# Tuning a nanobody against a helix-turn-helix protein

The starting design was a 112-residue nanobody with no reliable docking position on its target, a helix-turn-helix domain-containing protein from Megamonas hypermegale (the sequence may cover just one domain). Every structure here, and every gain, loss or tie, was estimated by computation rather than measured.

Target sequence: MIHKIDNKALGTKISCFRRLKGYTQAQLAERTGVSLSYIAKIESGLVSNCVSLPVVNDIAKELDISIDDLVDSNKKIIMG

Starting nanobody: EVQLVESGGGLVQAGGSLRLSCVASGISIFNLNGAWYRQPPGNERDWVATIYKERTEEADSVKGRFTVSRDNAKNTLYLQMNSLEPEDTATYYCWDLDLNIWGQGTLVTVSS

Computed backbone of the complex, before any changes:
Amino acid sequence: MIHKIDNKALGTKISCFRRLKGYTQAQLAERTGVSLSYIAKIESGLVSNCVSLPVVNDIAKELDISIDDLVDSNKKIIMG
Amino acid sequence: EVQLVESGGGLVQAGGSLRLSCVASGISIFNLNGAWYRQPPGNERDWVATIYKERTEEADSVKGRFTVSRDNAKNTLYLQMNSLEPEDTATYYCWDLDLNIWGQGTLVTVSS
């Protein structure tokens, strides 16, 4: 089975970066123009479909990270 | 393969201290970025602290008592836990932010 970043992994990353930025969920929602309930669903991994690319991009920009930091699981490690 | 292994948990009396370690094996890159979470018995996993590049943040409930840090030469994240309270009893997990992997957890029990 091939695992790509799933909704739970994406949600954990968003929560982690949001907390690192010092934002509440409400503040992130306000700054990105989405509802508080949608941010909560995203962070909990409860979104039934993929989070849209525009929403992910807006979140990444607001958190001062790249989309790749949220969705890309590519290795940055040289395996010895 | 890359694995995370937490250690340092155990039974400690209230007011005591523990230092948790999270060693990343199979990794050879600079700057381990990650977070500590905890899952109290019968509850959901809660965020405790994050370290990313030069930035750290700890949850309000532990700020001033817990400190997250890193030793890049050892590929290790630490959680220094001081002034422990029974409410800190939980299984503590580390999470590698860049690789999106979790450790198996280490149990911390704080008795009064």
């Amino acid at each position: 089975m091939i695992h790509k970043i799933d909704n739970k992994a994406l949600g954990t990353k968003i929560s982690c970066f949001r907390r690192l930025k010092g934002y509440t969920q409400a503040q992130l929602a306000e700054r990105t123009g989405v509802s508080l309930s949608y941010i909560a669903k995203i962070e909990s991994g409860l979104v039934s479909n993929c989070v849209s690319l525009p929403v992910v991009n807006d979140i990444a920009k607001e958190l001062d990270i790249s989309i790749d930091d949220l969705v890309d699981s590519n290795k940055k490690i040289i395996m010895g | 393969e890359v694995q995370l292994v937490e250690s340092g948990g155990g039974l400690v009396q209230a007011g005591g201290s523990l230092r948790l370690s999270c060693v990343a094996s199979g990794i050879s890159i600079f700057n381990l970025n990650g977070a500590w979470y905890r899952q109290p018995p019968g509850n959901e996993r809660d965020w405790v602290a994050t370290i990313y590049k030069e930035r750290t943040e700890e949850a309000d409930s532990v700020k001033g008592r817990f400190t997250v840090s890193r030793d890049n030469a050892k590929n290790t994240l630490y959680l220094q836990m001081n002034s422990l309270e029974p409410e800190d009893t939980a299984t503590y997990y580390c999470w590698d932010l860049d690789l999106n992997i979790w450790g198996q957890g280490t149990l911390v029990t704080v008795s009064s």

Residues are numbered sequentially along each chain, not by an antibody scheme. Each mutant was built on the best design so far, the incumbent, and compared with it. All changes were in the nanobody.

## 1. W95S

W95S, in CDR3, was predicted to bind worse than the starting design. It replaced a large aromatic ring with a small polar side chain. Neither version docked convincingly, so no particular lost contact could be blamed, and W95 stayed.

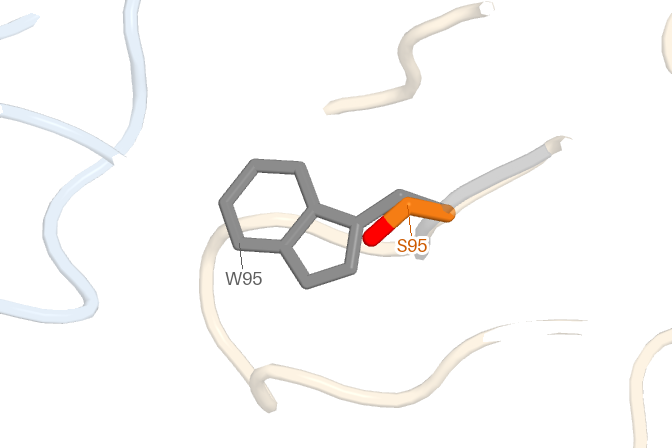
W95S with the old binder overlaid on the new pose, old side chain gray and new one orange; target residues, blue in these close-ups, are too distant to appear. Dashes in these pictures mark polar contacts in a single prediction; the text follows the consensus of the predictions, so the two can differ.

## 2. N100D

N100D, also in CDR3, was level with the incumbent by the score. The parent had no dependable pose, and in the mutant D100 only grazed the target's A9. An alanine offers a carboxylate nothing to pair with, which fitted the lack of benefit. The change was not kept.

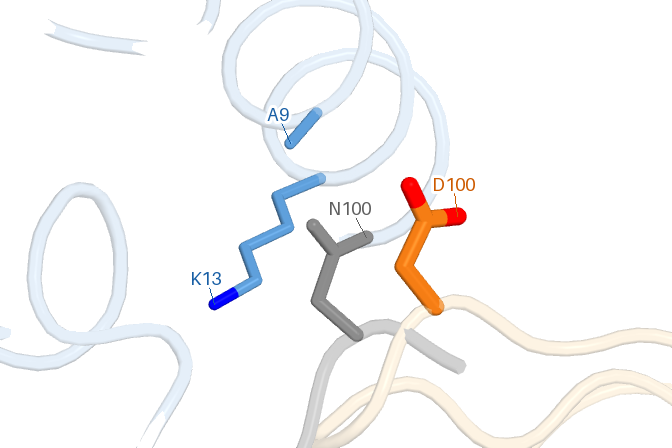
N100D beside target residues A9 and K13.

## 3. W95Q

W95Q was inferior by the score. Glutamine is longer than serine, but it is still polar and lacks tryptophan's broad face. With both poses uncertain, the contacts explained nothing, although the two results together suggested that bulk or aromatic character mattered here.

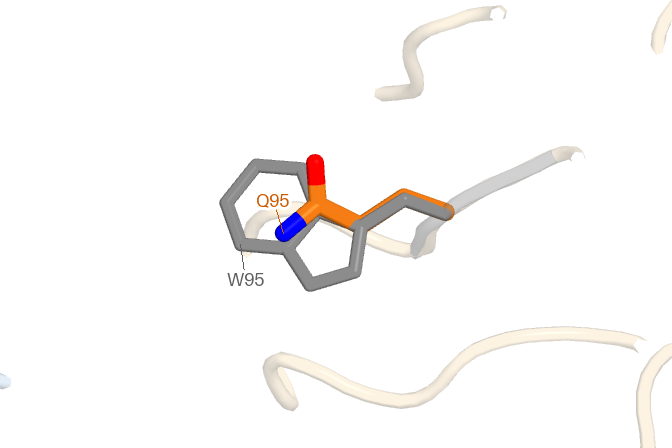
W95Q with the old binder overlaid on the new pose and no target residue near enough to draw.

## 4. Y52R

In CDR2, Y52R was predicted to destabilize the complex. A flexible, positively charged side chain took the place of an aromatic ring. No trustworthy pose emerged before or after, so the cause remained open, and the starting design was still the incumbent.

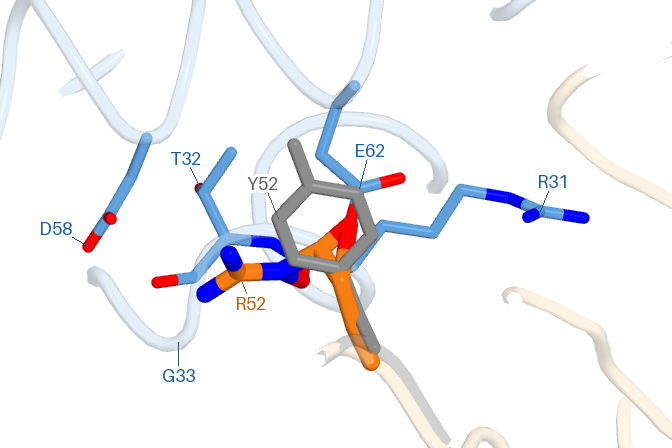
Y52R near target R31, T32, G33, D58 and E62, with the old binder overlaid on the new pose.

## 5. E57N

E57N, another CDR2 change, was predicted to bind far better. Where the glutamate version had no settled position, N57 hydrogen-bonded to the backbone of target R19 and rested against L20, near the end of a helix.

Asparagine is shorter, uncharged and able to donate a hydrogen bond to a backbone carbonyl, which a charged glutamate cannot do. That plausibly suited a spot combining exposed backbone with a nonpolar leucine. This mutant became the incumbent.

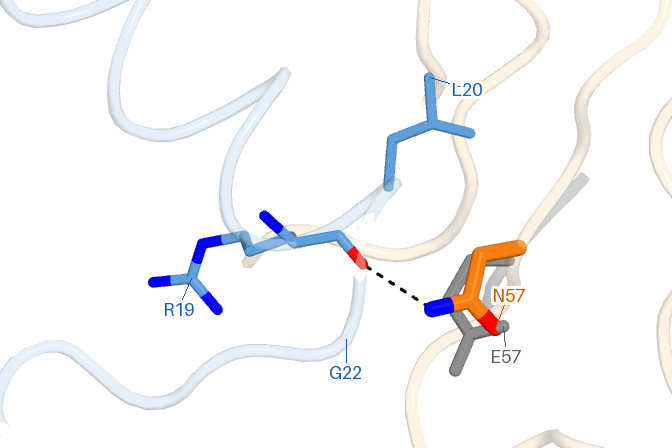
E57N with target residues R19, L20 and G22.

## 6. K53R and L97V

K53R in CDR2 and L97V in CDR3 were together superior by the score. K53 had made no consistent contact, whereas R53 formed a salt bridge with target D69, although it also sat near the like-charged K75. V97 lay against target F17, as L97 had. Elsewhere, the nanobody's N57 gained a hydrogen bond to the backbone of target L20.

Arginine's reach and flat guanidinium group suit a carboxylate, and valine preserved the nonpolar contact with less bulk. Neither change was tested alone, so the credit could not be divided. Both were carried forward.

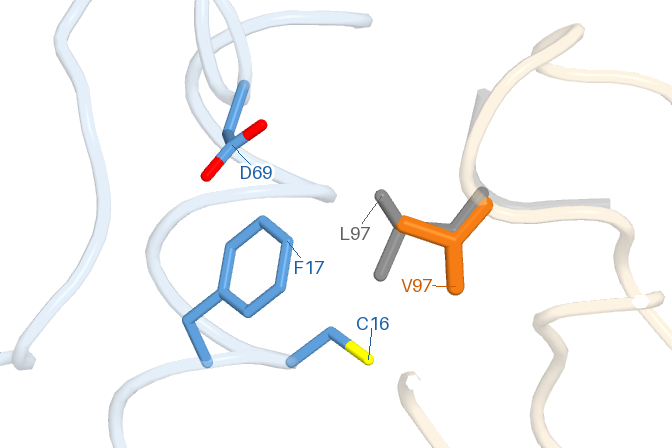
L97V with target residues C16, F17 and D69.

## 7. T50D

T50D was predicted to destabilize the complex severely. T50, in CDR2, had been nestled against C16 and L20 on the target helix, and the aspartate mutant lost its defined pose. Burying a charge against nonpolar side chains means stripping away water with little in return, the likely problem here. T50 was retained.

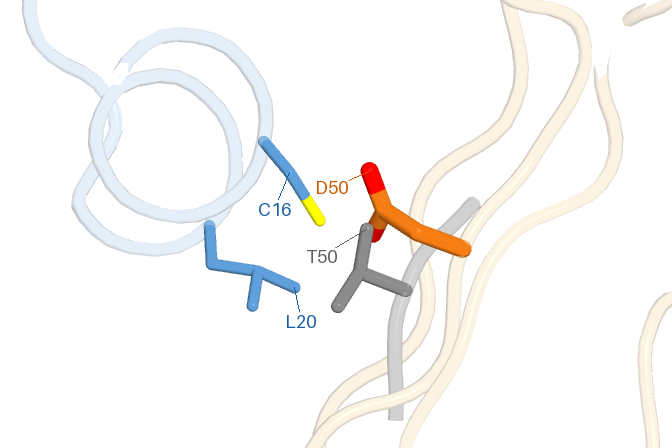
T50D alongside target C16 and L20.

## 8. A35H

A35H, in CDR1, was far inferior by the score. A35 had only brushed target C16, yet with histidine the nanobody no longer docked reliably. There may have been room for a methyl group but not for a polar ring. A light contact need not mean spare space, and the alanine stayed.

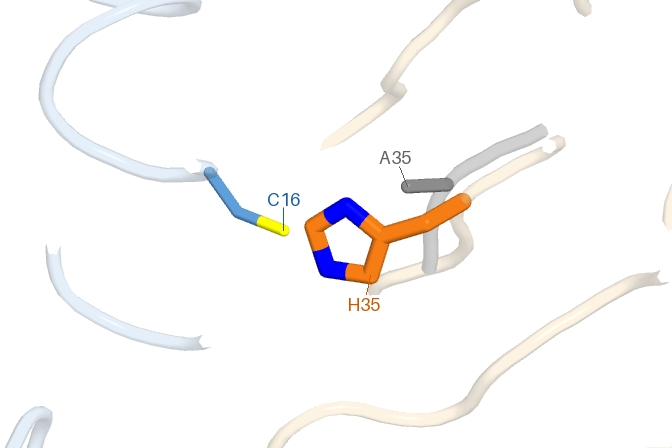
A35H next to target C16.

## 9. Y52F

Y52F was predicted to bind better. In the incumbent, this CDR2 tyrosine had packed against target F17 and L20 and hydrogen-bonded to D69. Phenylalanine kept the packing and simply lay against D69.

Giving up a hydrogen bond can pay if the hydroxyl is costly to bury or holds the ring at an awkward angle, and D69 already had a partner in the nanobody's R53. The ring seemed to be the useful part, consistent with the earlier arginine result. F52 joined the incumbent.

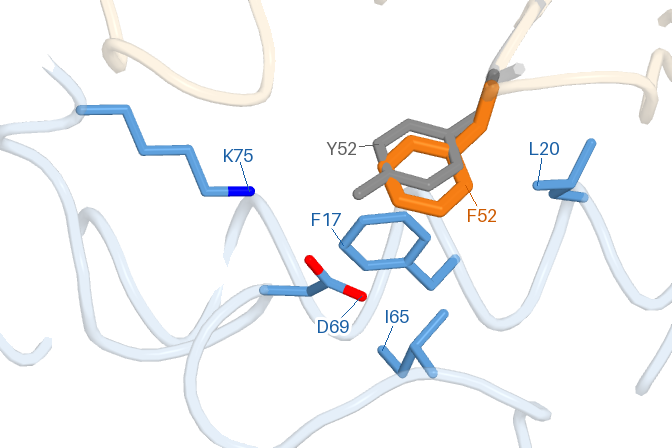
Y52F among target residues F17, L20, I65, D69 and K75.

## 10. N33A

The CDR1 change N33A was predicted to bind much worse. N33 had no persistent target contact, while A33 packed against target F17, but the surrounding interface shifted. The nanobody's V97 traded its packing on F17 for K13, W95 lost K13, I27 picked up K75 and I77, and R53 moved away from K75.

The new contacts evidently did not make up for the disturbance. N33 may have supported the arrangement of the binding loops, though the contacts did not establish that. It was kept.

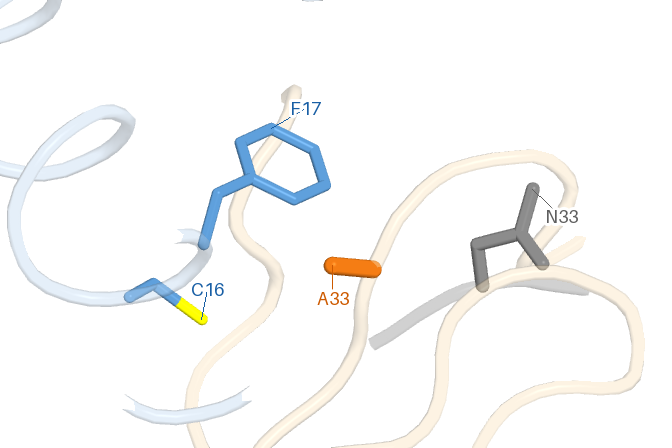
N33A with target residues C16 and F17.

## 11. R55L and D98R

R55L in CDR2, combined with D98R in CDR3, was inferior by the score. R55 had packed against target L20 and hydrogen-bonded to the backbone of L63 and D64, and leucine kept only the packing. D98 had been close to the like-charged target D69, whereas R98 made glancing contacts with K13, D72 and S73. The nanobody's R53 also left the vicinity of target K75.

The lost backbone bonds looked the likelier cost, but this pair alone could not show it. Neither change was adopted.

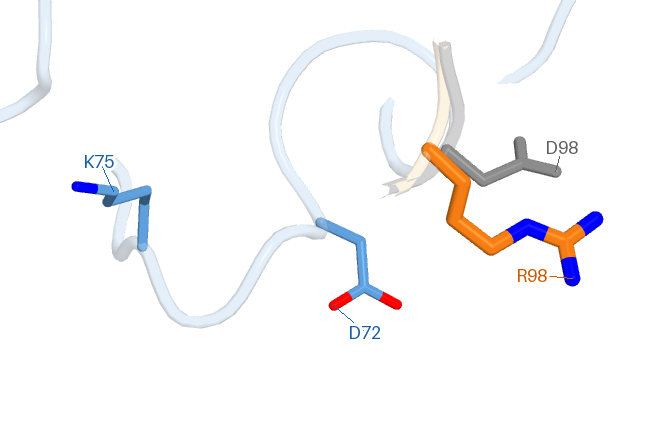
D98R in the R55L double mutant, with target D72 and K75.

## 12. T56S and D98R

Pairing T56S in CDR2 with D98R left predicted binding essentially unchanged. Serine skimmed target L20 just as threonine had, so the missing methyl group seemed to matter little. R98 lightly touched target K13, D72, S73 and N74, and R53 again drew away from K75. Removing like-charge neighbors brought no net gain, and the incumbent stood.

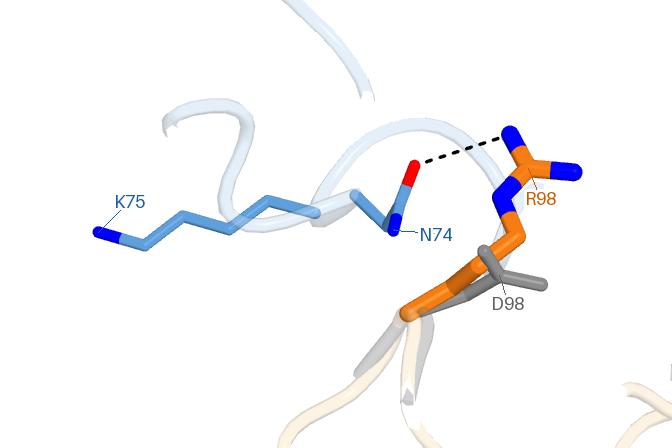
D98R in the T56S double mutant, with target N74 and K75.

## 13. D98R

On its own, D98R was predicted neither to stabilize nor to destabilize the complex. This time R98 turned the like-charge approach to target D69 into a salt bridge. The nanobody's L99 also gained packing on target N74, and R53 was no longer near K75.

The contacts looked better than the outcome, perhaps because exposed salt bridges often barely repay their cost in hydration and flexibility. D98 stayed, and the tie pointed to R55L as the probable liability in mutant 11.

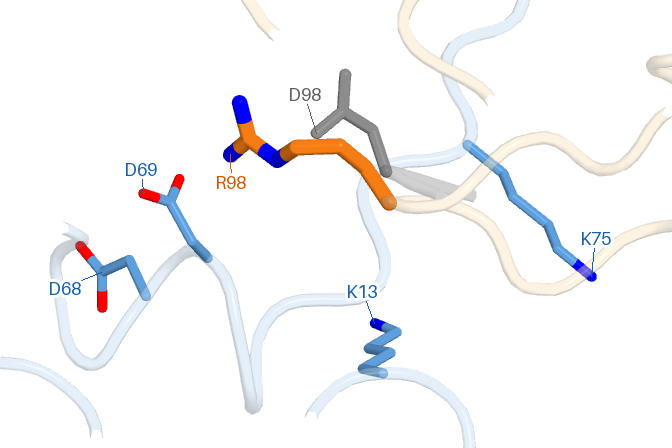
D98R with target residues K13, D68, D69 and K75.

## 14. V97D

V97D, in CDR3, was predicted to destabilize the complex greatly. V97 had packed against target F17 and made a backbone hydrogen bond to K13. Aspartate replaced both with a salt bridge to K13, while R53 shifted away from target K75.

An ion pair with a flexible lysine was apparently a poor exchange for covering an aromatic ring, a job that both leucine and valine had done. V97 remained.

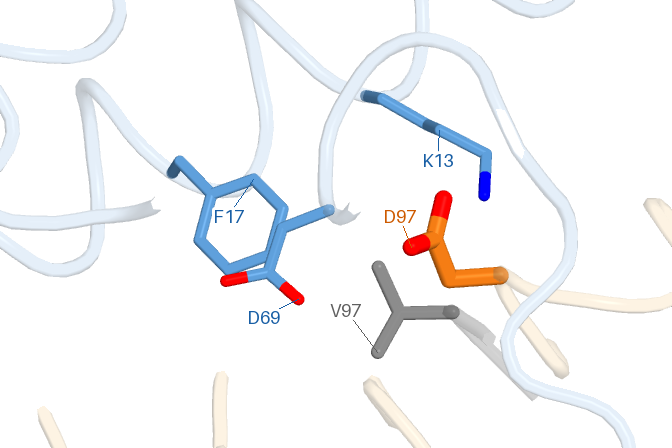
V97D with target residues K13, F17 and D69.

## 15. S28L

S28L, in CDR1, tied with the incumbent by the score. Serine had no regular partner, leucine just reached target I77, and the neighboring nanobody residue I27 gained packing on I77 too. These contacts lay near the end of the target chain, which may be too mobile to reward them. The change was dropped.

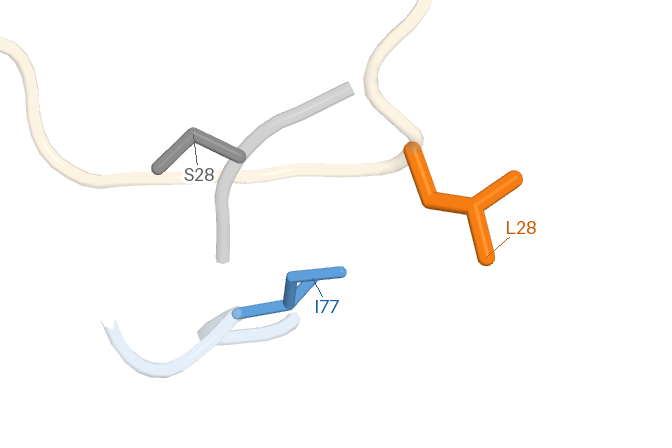
S28L near target I77, with the old binder overlaid on the new pose.

## 16. G26R

G26R made no appreciable difference to predicted binding. Glycine and arginine alike made only marginal contact with target M79. Tolerating so much added size and charge suggested that this CDR1 position lay at the open edge of the interface. The incumbent kept G26.

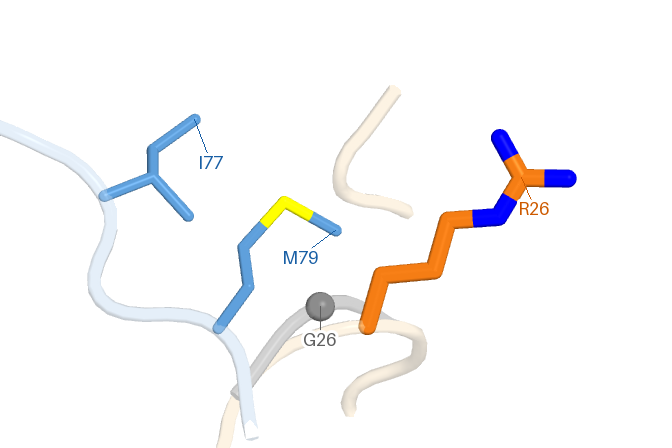
G26R with target residues I77 and M79.

## 17. R55F

R55F was far inferior by the score. Like leucine, phenylalanine maintained the CDR2 contact with target L20 but could not hydrogen-bond to the backbone of L63 and D64. As a single change, it showed more directly that nonpolar bulk was no substitute for arginine in these predictions. R55 was retained.

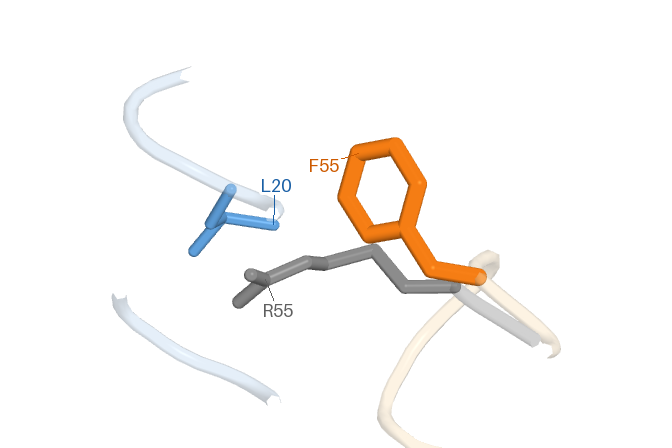
R55F beside target L20, with the old binder overlaid on the new pose.

## 18. R55L and N100D

R55L together with N100D was predicted to bind far worse. The incumbent's R55 had engaged target L20, L63 and D64, and its N100 had grazed A9 and K13. The double mutant had no reliable pose.

Losing the arginine was the natural suspect. However, N100D had been neutral only in the poorly docked starting design, so it could have contributed here. Both changes were discarded.

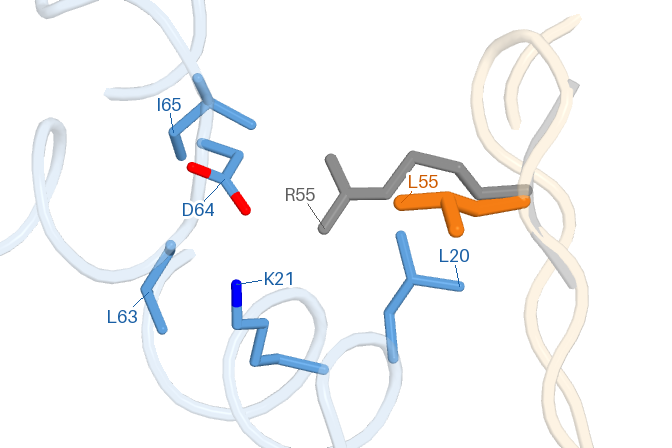
R55L near target L20, K21, L63, D64 and I65, with the mutant overlaid on the earlier design's pose.

## 19. R55G

R55G was predicted to destabilize the complex sharply, and it too left the docking uncertain. Glycine removed the side chain that had packed against target L20 and reached the backbone of L63 and D64, and it may also have loosened CDR2. Arginine's combination of a long nonpolar stem and a hydrogen-bonding tip plausibly explained why no replacement matched it.

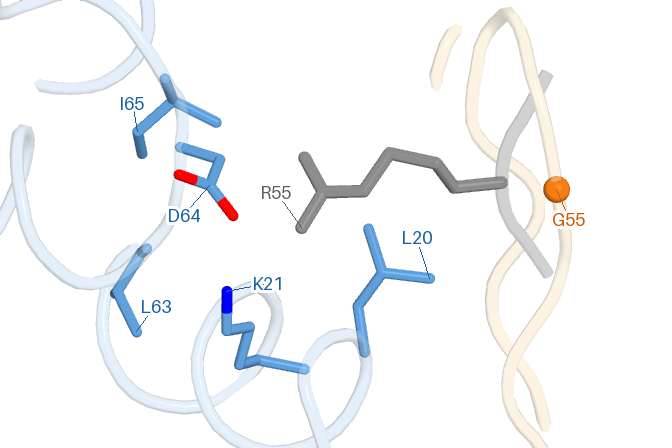
R55G near target L20, K21, L63, D64 and I65, with the mutant overlaid on the earlier design's pose.

## The best design and what the target wants

The best design was mutant 9, carrying Y52F, K53R, E57N and L97V. It was far superior to the start by the score, although its predicted interface earned only moderate confidence.

Final nanobody: EVQLVESGGGLVQAGGSLRLSCVASGISIFNLNGAWYRQPPGNERDWVATIFRERTNEADSVKGRFTVSRDNAKNTLYLQMNSLEPEDTATYYCWDVDLNIWGQGTLVTVSS

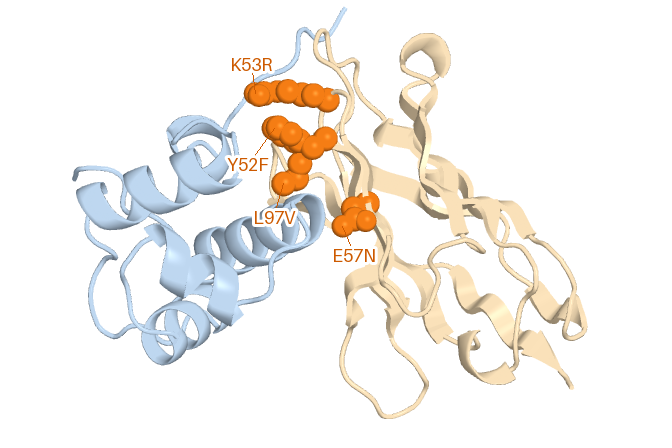
The whole final complex, with the target pale blue, the nanobody pale orange and the side chains that differ from the start as orange spheres.

The predictions favored covering the target's helical face from T12 to L20 with largely nonpolar side chains. The nanobody's W95 lay against T12, K13 and C16, T50 against C16 and L20, and framework W47 against R19. An aromatic ring at 52, preferably phenylalanine, covered F17 and L20, and an aliphatic residue at 97 also met F17.

Around that patch, the predictions favored hydrogen bonds to the target backbone, from a neutral N57 to R19 and from a long R55 to L63 and D64. R53 paired with target D69, though its benefit was never separated from that of L97V.

They disfavored aspartate at nanobody positions 50 and 97, histidine in place of the small A35, polar replacements for W95, and every substitution tried for R55 or N33. Extra edge contacts from 26 or 28 and a charge reversal at 98 brought no predicted gain, so the packing and backbone hydrogen bonds were the features to protect first.